The antibody Fv in this run covers a patch on a rhodanese domain-containing protein from an unclassified Helicobacter, spanning a short helix, neighboring loops and the C-terminal stretch. Every structure and outcome here comes from a prediction model, with no experimental check.

Target: MNKNTSPRAVNPKDLKKMIDNCILIDVRNKGYFLIDHLKDSINVESAKRIGYIAQENKDKKILLYCHSGTTAKNISDELANSGIDNVYYVNGSFSEIVKADVEIIYYNQEK

Starting design: VH: QVQLQQSGPELEKPGASVKISCKASGYTFTGFIMNWVKQSHGKSLEWIGLIIILFDYASYNQKFRGKATLTVDKSSSTAYMDLLSLTSEDSAVYFCARLNTRTLDFDYWGSGTPVTVSS VL: DIELTQSPAIMSASPGEKVTMTCSASSSVYNLHWYQQKSGTSPKRWIYDTSKLASGVPGRFSGSGSGNSYSLTISSVEAEDDATYYCQQTYGFPWTFGSGTKVEIK

A model of the two together, with the target as the first chain:
């Protein structure tokens, strides 16, 4: 029942090669999204709304991320338990995402 | 030199409102995020909220929703906080503080504005 | 809300003593910050991102920790260190502060 590895878990190290083929969702509070986020991601906090996005995009992978990976995992698991299985999550922290050679959009405090 | 100059002390009656200003200088105002902090009895620090200036987007500690309103005037590089329906529990020193967006700490603090609400 | 518990609330130290204060979070946080406040003044940026010293902070100060347990250490206190030190988390909204550790130099 409880497994170390989920088929929907994405290692931060694999992120760079995956992000161009996914719909990227930041599940953090909007304030954090506006401060920094993965390029081309959208901010959606509601598991229900993420489920609708996933159902309307069945031919694509939905990739969730958050601060620690825990909220993203819980949402992915919740949706999979309800039959929505194209919702993946980054199994790692936002710090690890920043280190994964991917583009981060920052609120620019200097030129 | 980064400076955050706050308006002077306020003395008000219960039920009144007050507007506190925080004038920024020495940096590009719209490139940063302003925070407000309440300090009661010279001890407890409470985060009130932040305003992301370029987007005119405020996010509040739930405790202060309906009490505090955060606004900015970009042309004068000034952030404002309105406190509504004052009670004696609002008596405190209020600080503005600039967020460092990479480290998410407050790198500069304003001079502080004492607010006293008479009972 | 993530509660930060600082300990001790008040401490006395003689010049030259090593002082350690703690900040304990009610749930795991990623990074933690410290501010110094002297009586009648504004808080100052002191230690940020767990262990990084702000500009002008003496080298006798250090910060450490991870998860839900963090500390600030002064290796050999001096009279000018008489102040209140507050920890802060900015990992989860609402952002919160500890109640402070007041250091009194005798």
């Amino acid at each position: 029942m409880n497994k170390n590895t989920s088929p929907r878990a994405v290692n931060p190290k694999d992120l760079k090669k995956m992000i161009d083929n996914c719909i990227l969702i930041d599940v953090r509070n909007k304030g954090y999204f506006l401060i920094d986020h993965l390029k081309d991601s959208i901010n959606v906090e509601s598991a229900k709304r993420i489920g609708y996005i996933a159902q309307e995009n069945k031919d694509k992978k939905i990739l969730l991320y958050c601060h620690s990976g825990t909220t993203a995992k819980n949402i992915s698991d919740e949706l999979a338990n309800s039959g929505i299985d194209n919702v993946y999550y980054v199994n790692g922290s936002f710090s690890e995402i920043v280190k994964a050679d991917v583009e981060i959009i920052y609120y620019n405090q200097e030129k | 030199q980064v400076q955050l100059q706050q308006s002077g002390p306020e003395l008000e009656k219960p039920g009144a409102s007050v507007k506190i200003s925080c004038k920024a200088s020495g940096y590009t105002f719209t490139g940063f995020i302003m925070n407000w902090v309440k300090q009661s009895h010279g001890k407890s620090l409470e985060w009130i909220g932040l305003i992301i200036i370029l987007f005119d987007y405020a996010s509040y500690n739930q405790k202060f929703r309906g009490k505090a309103t955060l606004t900015v005037d970009k042309s004068s590089s000034t952030a404002y906080m309105d406190l509504l329906s004052l009670t004696s529990e609002d008596s405190a020193v209020y600080f503005c503080a600039r967020l460092n967006t990479r480290t998410l700490d407050f790198d500069y603090w304003g001079s502080g504005t004492p607010v006293t609400v008479s009972s | 809300d993530i509660e930060l518990t600082q300990s001790p609330a008040i401490m006395s130290a003689s010049p030259g003593e090593k002082v350690t204060m703690t900040c304990s979070a009610s749930s795991s946080v990623y990074n933690l910050h410290w501010y110094q406040q002297k009586s009648g003044t504004s808080p100052k940026r002191w230690i940020y991102d767990t262990s990084k010293l702000a500009s002008g902070v003496p080298g006798r100060f250090s910060g450490s920790g991870s998860g839900n347990s963090y500390s600030l250490t002064i290796s050999s206190v001096e009279a000018e260190d008489d102040a209140t030190y507050y920890c802060q988390q900015t990992y989860g909204f609402p952002w919160t502060f500890g109640s402070g550790t007041k250091v009194e130099i005798k």

Numbering is sequential along each chain. Binder residues are marked HC (heavy chain) or LC (light chain), and unmarked residues are the target's. At the start, HC CDR1 and CDR2 gather around Y107 and the helix residues L34 and I35, HC CDR3 reaches Y106 and Q109, and LC CDR3 surrounds Y32 and touches H67.

## Variant 1: LC CDR3

LC F93G + LC W95F ranks far worse than the starting design. LC F93 packs on N29, G31 and Y32, while LC W95 lies against Y32 and I35 and hydrogen-bonds to Y32. The variant has no reliable pose, plausibly because it removes one ring and shrinks the other, taking away its hydrogen-bond donor.

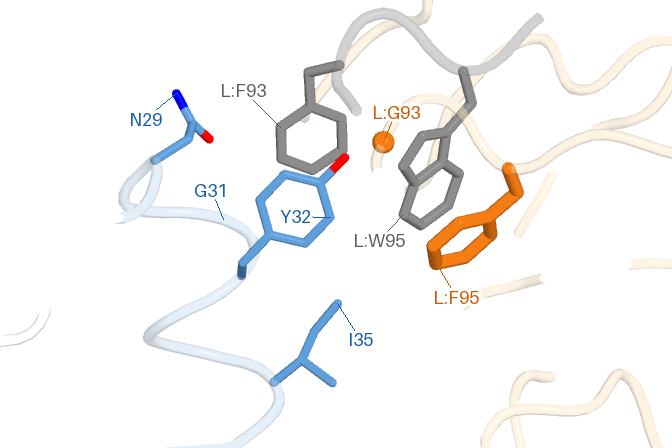
LC F93G + LC W95F near N29, G31, Y32 and I35, with old side chains gray, new ones orange and target residues blue. Dashes in these pictures mark polar contacts in a single prediction; only those that persist from model to model count as bonds in the text.

## Variant 2: LC CDR1 and CDR3

With LC Y30L + LC W95Y, predicted affinity increases, and this becomes the running best. LC Y30 had no consistent contact, but the leucine packs on S95 and V98, a helical surface suited to a compact nonpolar group. LC Y95 gives up the tryptophan's hold on Y32 and only grazes I35.

Elsewhere, LC Y91 gains packing and a backbone hydrogen bond at S95, and HC T101 bonds to the Y107 backbone. HC F32 and LC T90 lose their bonds to Y107 and Y32, and HC I33 leaves I35. The new contacts around S95 may outweigh these losses, though neither edit is tested alone.

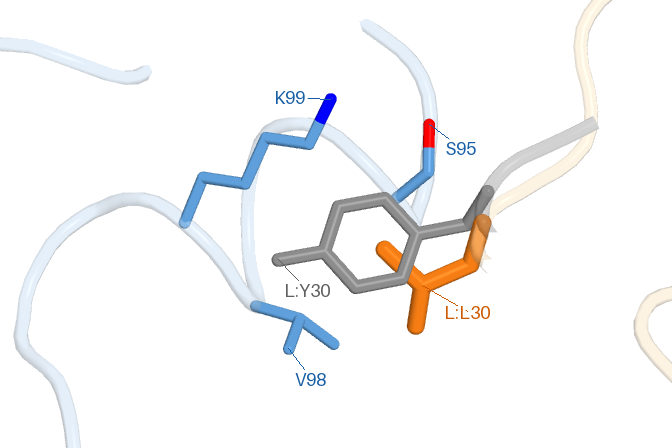
LC Y30L beside S95, V98 and K99, with the old binder laid onto the new pose.

## Variant 3: HC CDR1 and CDR3

HC I33L + HC R102L is computed to be unfavorable. HC L33 keeps Y107 and adds I35, while HC L102 keeps Y106 but loses the arginine's contact with Q109. A long polar side chain may suit that glutamine better, but the altered shape at HC 33 could also be responsible.

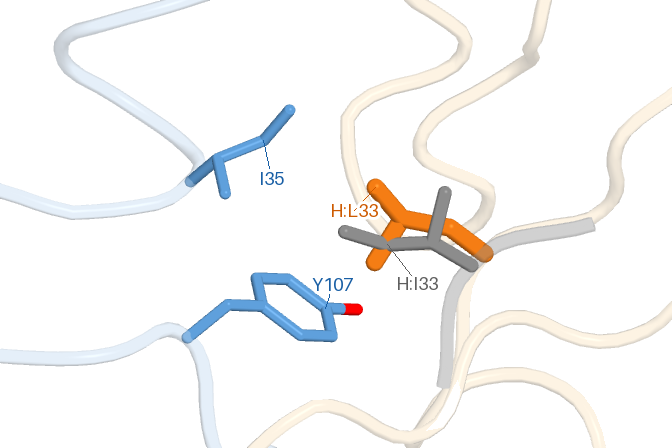
HC I33L with I35 and Y107.

## Variant 4: Both CDR3 loops

HC R102Y + LC Y91H ranks worse than the running best. HC Y102 packs on Y106 and Q109 as the arginine did. LC H91 stays on H67 but loses both packing and hydrogen bonding at S95, and LC L30 slips off V98. Although HC I33 regains I35, the shorter histidine seems to leave this edge of the interface less well supported.

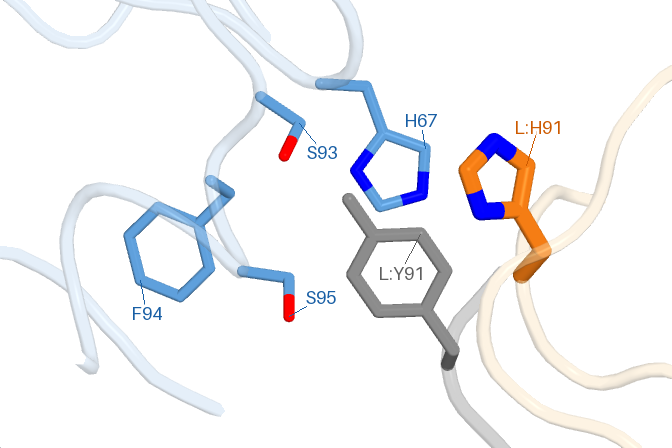
LC Y91H among H67, S93, F94 and S95.

## Variant 5: HC CDR1

HC G31S + HC F32H leaves predicted affinity about the same, and neither edit is kept. Before and after, both positions only brush Y107, with HC 31 also near N108, so there is little packing to disturb. HC T101 loses its bond to the Y107 backbone without evident cost.

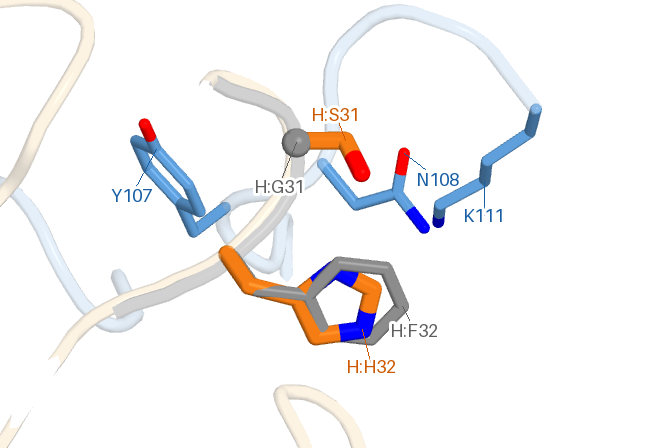
HC G31S + HC F32H near Y107, N108 and K111.

## Variant 6: HC CDR2 and LC CDR3

Predicted affinity decreases with HC I53W + LC Y91H. The tryptophan, like the isoleucine, hardly meets Y107, and neighboring HC L54 loses its backbone bond there. HC Y57 gains hydrogen bonds to N29 and G31, and HC T101 picks up I35. As in variant 4, however, LC H91 loses S95 and LC L30 loses V98, which points to the histidine as a shared cause.

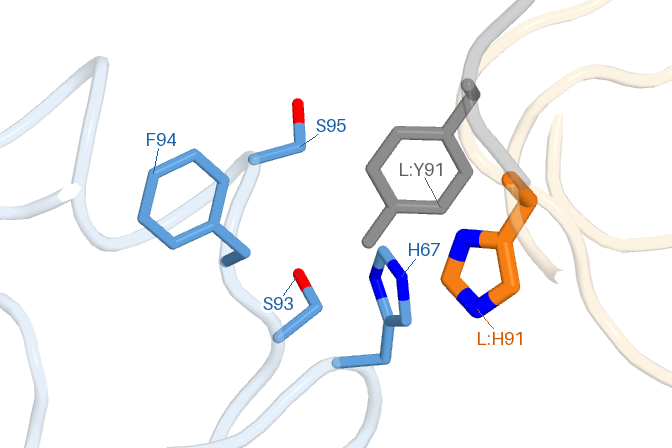
LC Y91H with H67, S93, F94 and S95.

## Variant 7: HC CDR2 and LC CDR1

HC L54R + LC N31Y ranks better, and both edits are carried forward. HC R54 keeps the leucine's packing and backbone bond at Y107; arginine's long aliphatic stem can also lie against a ring. LC Y31 lightly touches D36 and V98, where the asparagine had no steady partner, while HC T101 loses its bond to Y107. These small shifts do not clearly explain the gain.

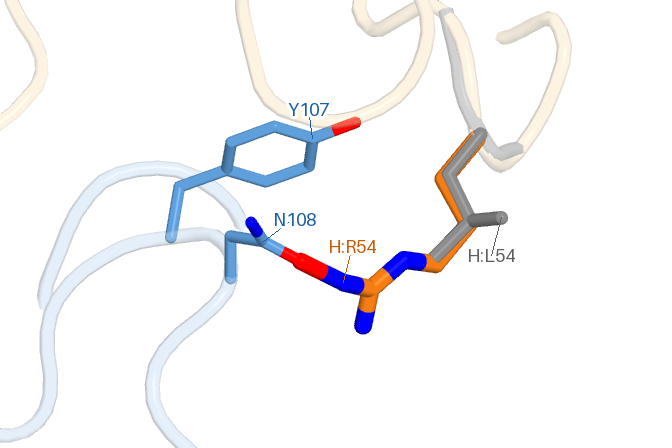
HC L54R beside Y107 and N108.

## Variant 8: HC CDR2 and LC CDR3

HC Y57Q + LC Y91H is computed to be strongly unfavorable, with no dependable pose. In the running best, HC Y57 packs on K30 and L34, and LC Y91 spans H67 and S95. The histidine retained a pose in earlier backgrounds, so also losing the broad ring at HC 57 may be what tips the balance.

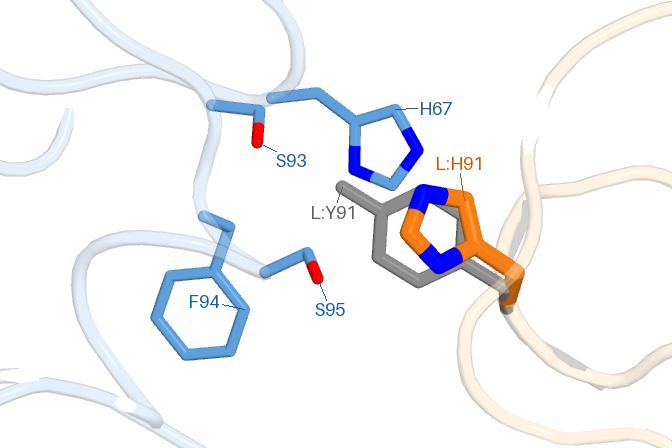
LC Y91H near H67, S93, F94 and S95, with the variant laid onto the earlier design's pose.

## Variant 9: Both CDR1 loops

Predicted affinity falls sharply with HC T30A + LC L30K, and the model cannot place the binder with confidence. HC T30 bonds to Y107 through backbone, which alanine could in principle preserve. Lysine at LC 30 is the likelier problem, since it brings a charge to the leucine's site on S95 and V98, near K99. The pairing leaves this unproven.

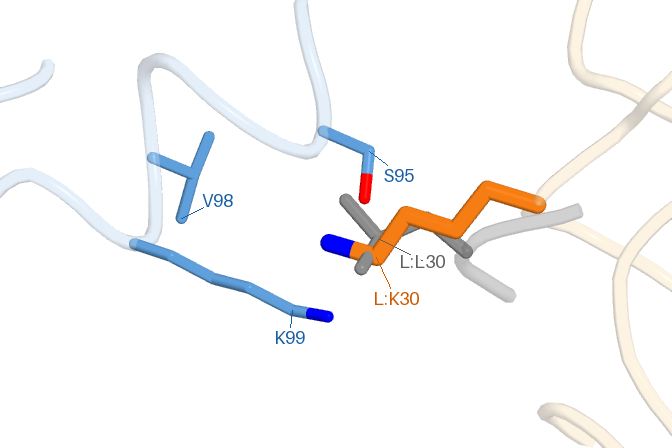
LC L30K beside S95, V98 and K99.

## Variant 10: HC CDR1 and LC CDR3

HC I33N + LC Y91F ranks far worse and yields no trustworthy pose. Asparagine replaces a nonpolar group packed on Y107 with a polar amide. Phenylalanine keeps the ring at LC 91 but lacks the hydroxyl that bonds to the S95 backbone. Either loss could matter.

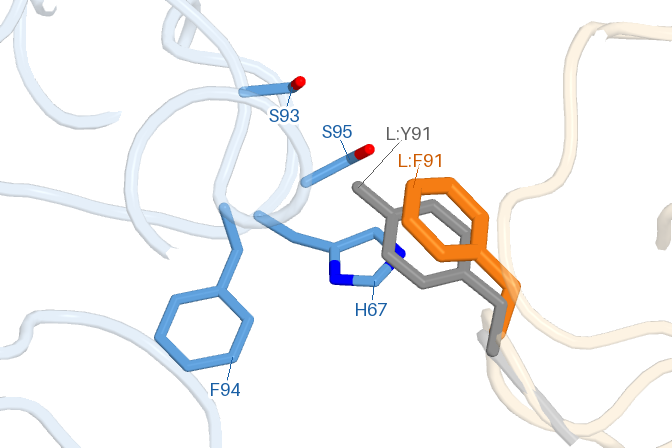
LC Y91F near H67, S93, F94 and S95, with the variant laid onto the earlier design's pose.

## Variant 11: HC CDR1 and LC CDR3

For HC G31H + LC F93Y, predicted affinity drops steeply and the pose becomes uncertain. LC F93 sits against G31, Y32 and I35, with a backbone bond to Y32, and there may be no room for an added hydroxyl. Alternatively, histidine may be too bulky at HC 31, beside Y107 and N108, where the small serine was tolerated.

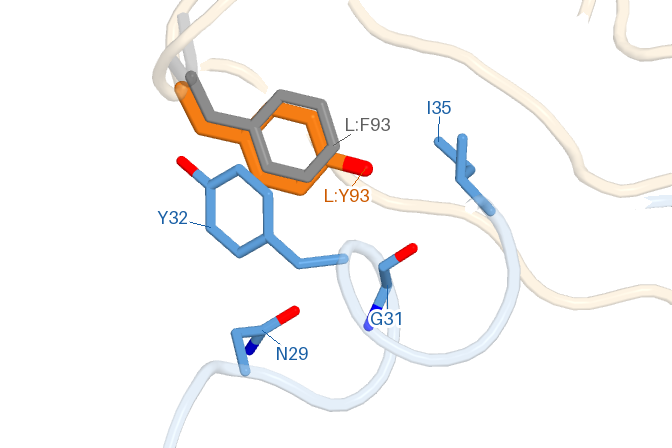
LC F93Y with N29, G31, Y32 and I35.

## Variant 12: HC CDR2

HC R54L + HC F55Y ranks about level with the running best, which stays unchanged. The restored leucine makes the same Y107 contacts as arginine, and HC Y55 packs on L34 and Y107 as phenylalanine did. Unless the edits offset each other, this suggests that variant 7 owed more to LC N31Y than to the arginine.

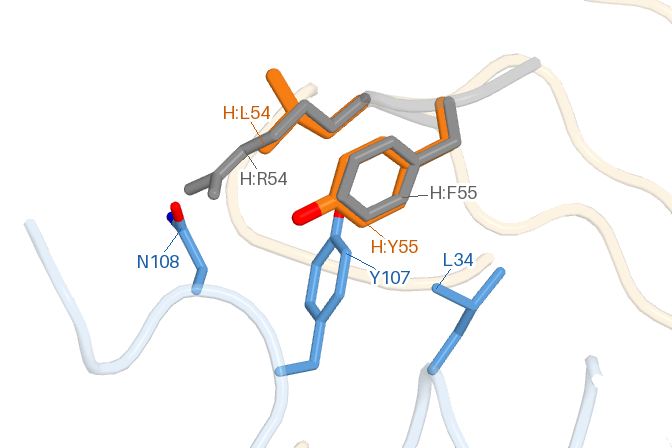
HC R54L + HC F55Y against L34, Y107 and N108.

## Variant 13: HC CDR3

HC L99F + HC L104M is computed to be favorable and becomes the running best. HC F99 just reaches I35, whereas the leucine had no stable target contact, and HC M104 maintains the packing on I35. HC T101 also recovers its bond to the Y107 backbone. A larger ring and a flexible methionine may fit better around the nonpolar I35, though their contributions cannot be separated.

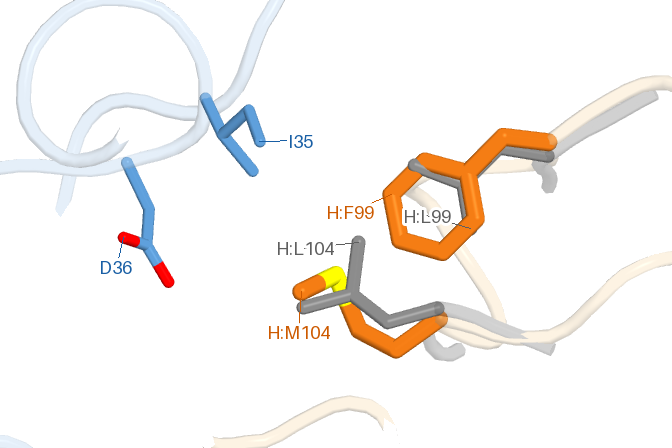
HC L99F + HC L104M near I35 and D36.

## Variant 14: HC CDR3 and LC CDR1

HC T101I + LC Y31S ranks much worse, leaving no credible pose. HC T101 hydrogen-bonds to Q109 and the Y107 backbone, which an isoleucine side chain cannot do. Serine also removes the LC Y31 ring, now in light contact with D36 and Y106. Both changes may contribute.

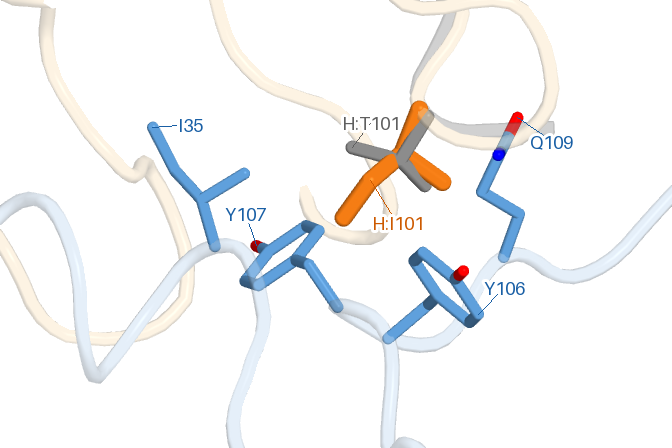
HC T101I near I35, Y106, Y107 and Q109, with the variant laid onto the earlier design's pose.

## Variant 15: Both CDR1 loops

HC T28Q + LC L30Q lowers predicted affinity. HC Q28 loses the threonine's faint contact with E110. LC Q30 keeps S95 but loses V98, and LC Y91 trades its hydrogen bond at S95 for one at H67. As with lysine, a polar tip seems a poor match for the valine.

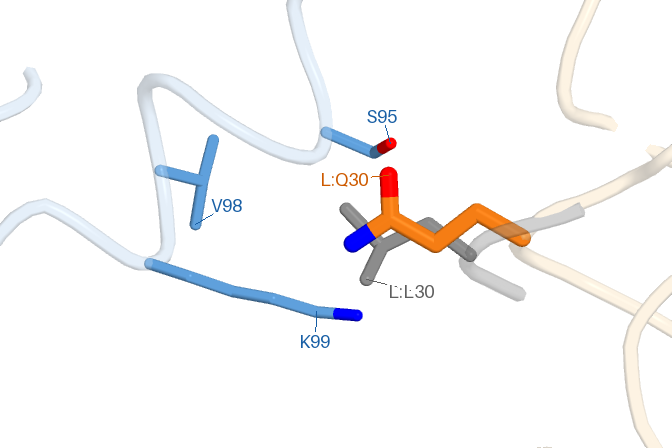
LC L30Q beside S95, V98 and K99.

## What the target wants

The overall best is variant 13, carrying LC Y30L + LC N31Y + LC W95Y + HC L54R + HC L99F + HC L104M. It ranks far better than the start, and its interface is modelled with confidence.

Final design: VH: QVQLQQSGPELEKPGASVKISCKASGYTFTGFIMNWVKQSHGKSLEWIGLIIIRFDYASYNQKFRGKATLTVDKSSSTAYMDLLSLTSEDSAVYFCARFNTRTMDFDYWGSGTPVTVSS VL: DIELTQSPAIMSASPGEKVTMTCSASSSVLYLHWYQQKSGTSPKRWIYDTSKLASGVPGRFSGSGSGNSYSLTISSVEAEDDATYYCQQTYGFPYTFGSGTKVEIK

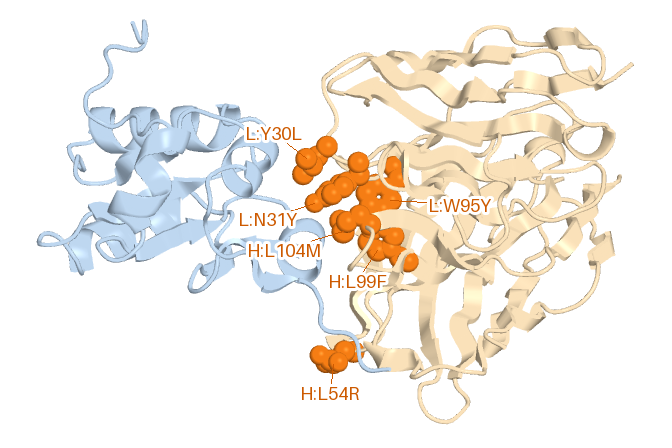
The final complex, with the target pale blue, the binder pale orange and side chains that differ from the start as orange spheres.

Since every variant pairs its edits, preferences at single positions remain inferences. Around Y107 and L34, the predictions favor nonpolar packing from HC I33 and HC I52, and aromatic rings at HC 55 and HC 57. HC T30 and HC 54 provide backbone bonds to Y107, and the latter accepts leucine or arginine. They also favor a small hydroxyl side chain at HC 101, facing Y107 and Q109, with arginine beside it at HC 102 and hydrophobic HC F99 and HC M104 toward I35.

On the light chain, the predictions favor leucine at LC 30 against S95 and V98, tyrosine at LC 91 bridging H67 and S95, phenylalanine at LC 93 on the Y32 helix, and probably tyrosine at LC 31. They argue against charged or amide side chains at LC 30, shortening LC Y91 or removing its hydroxyl, replacing HC I33 or HC Y57 with amides, and making HC 101 nonpolar.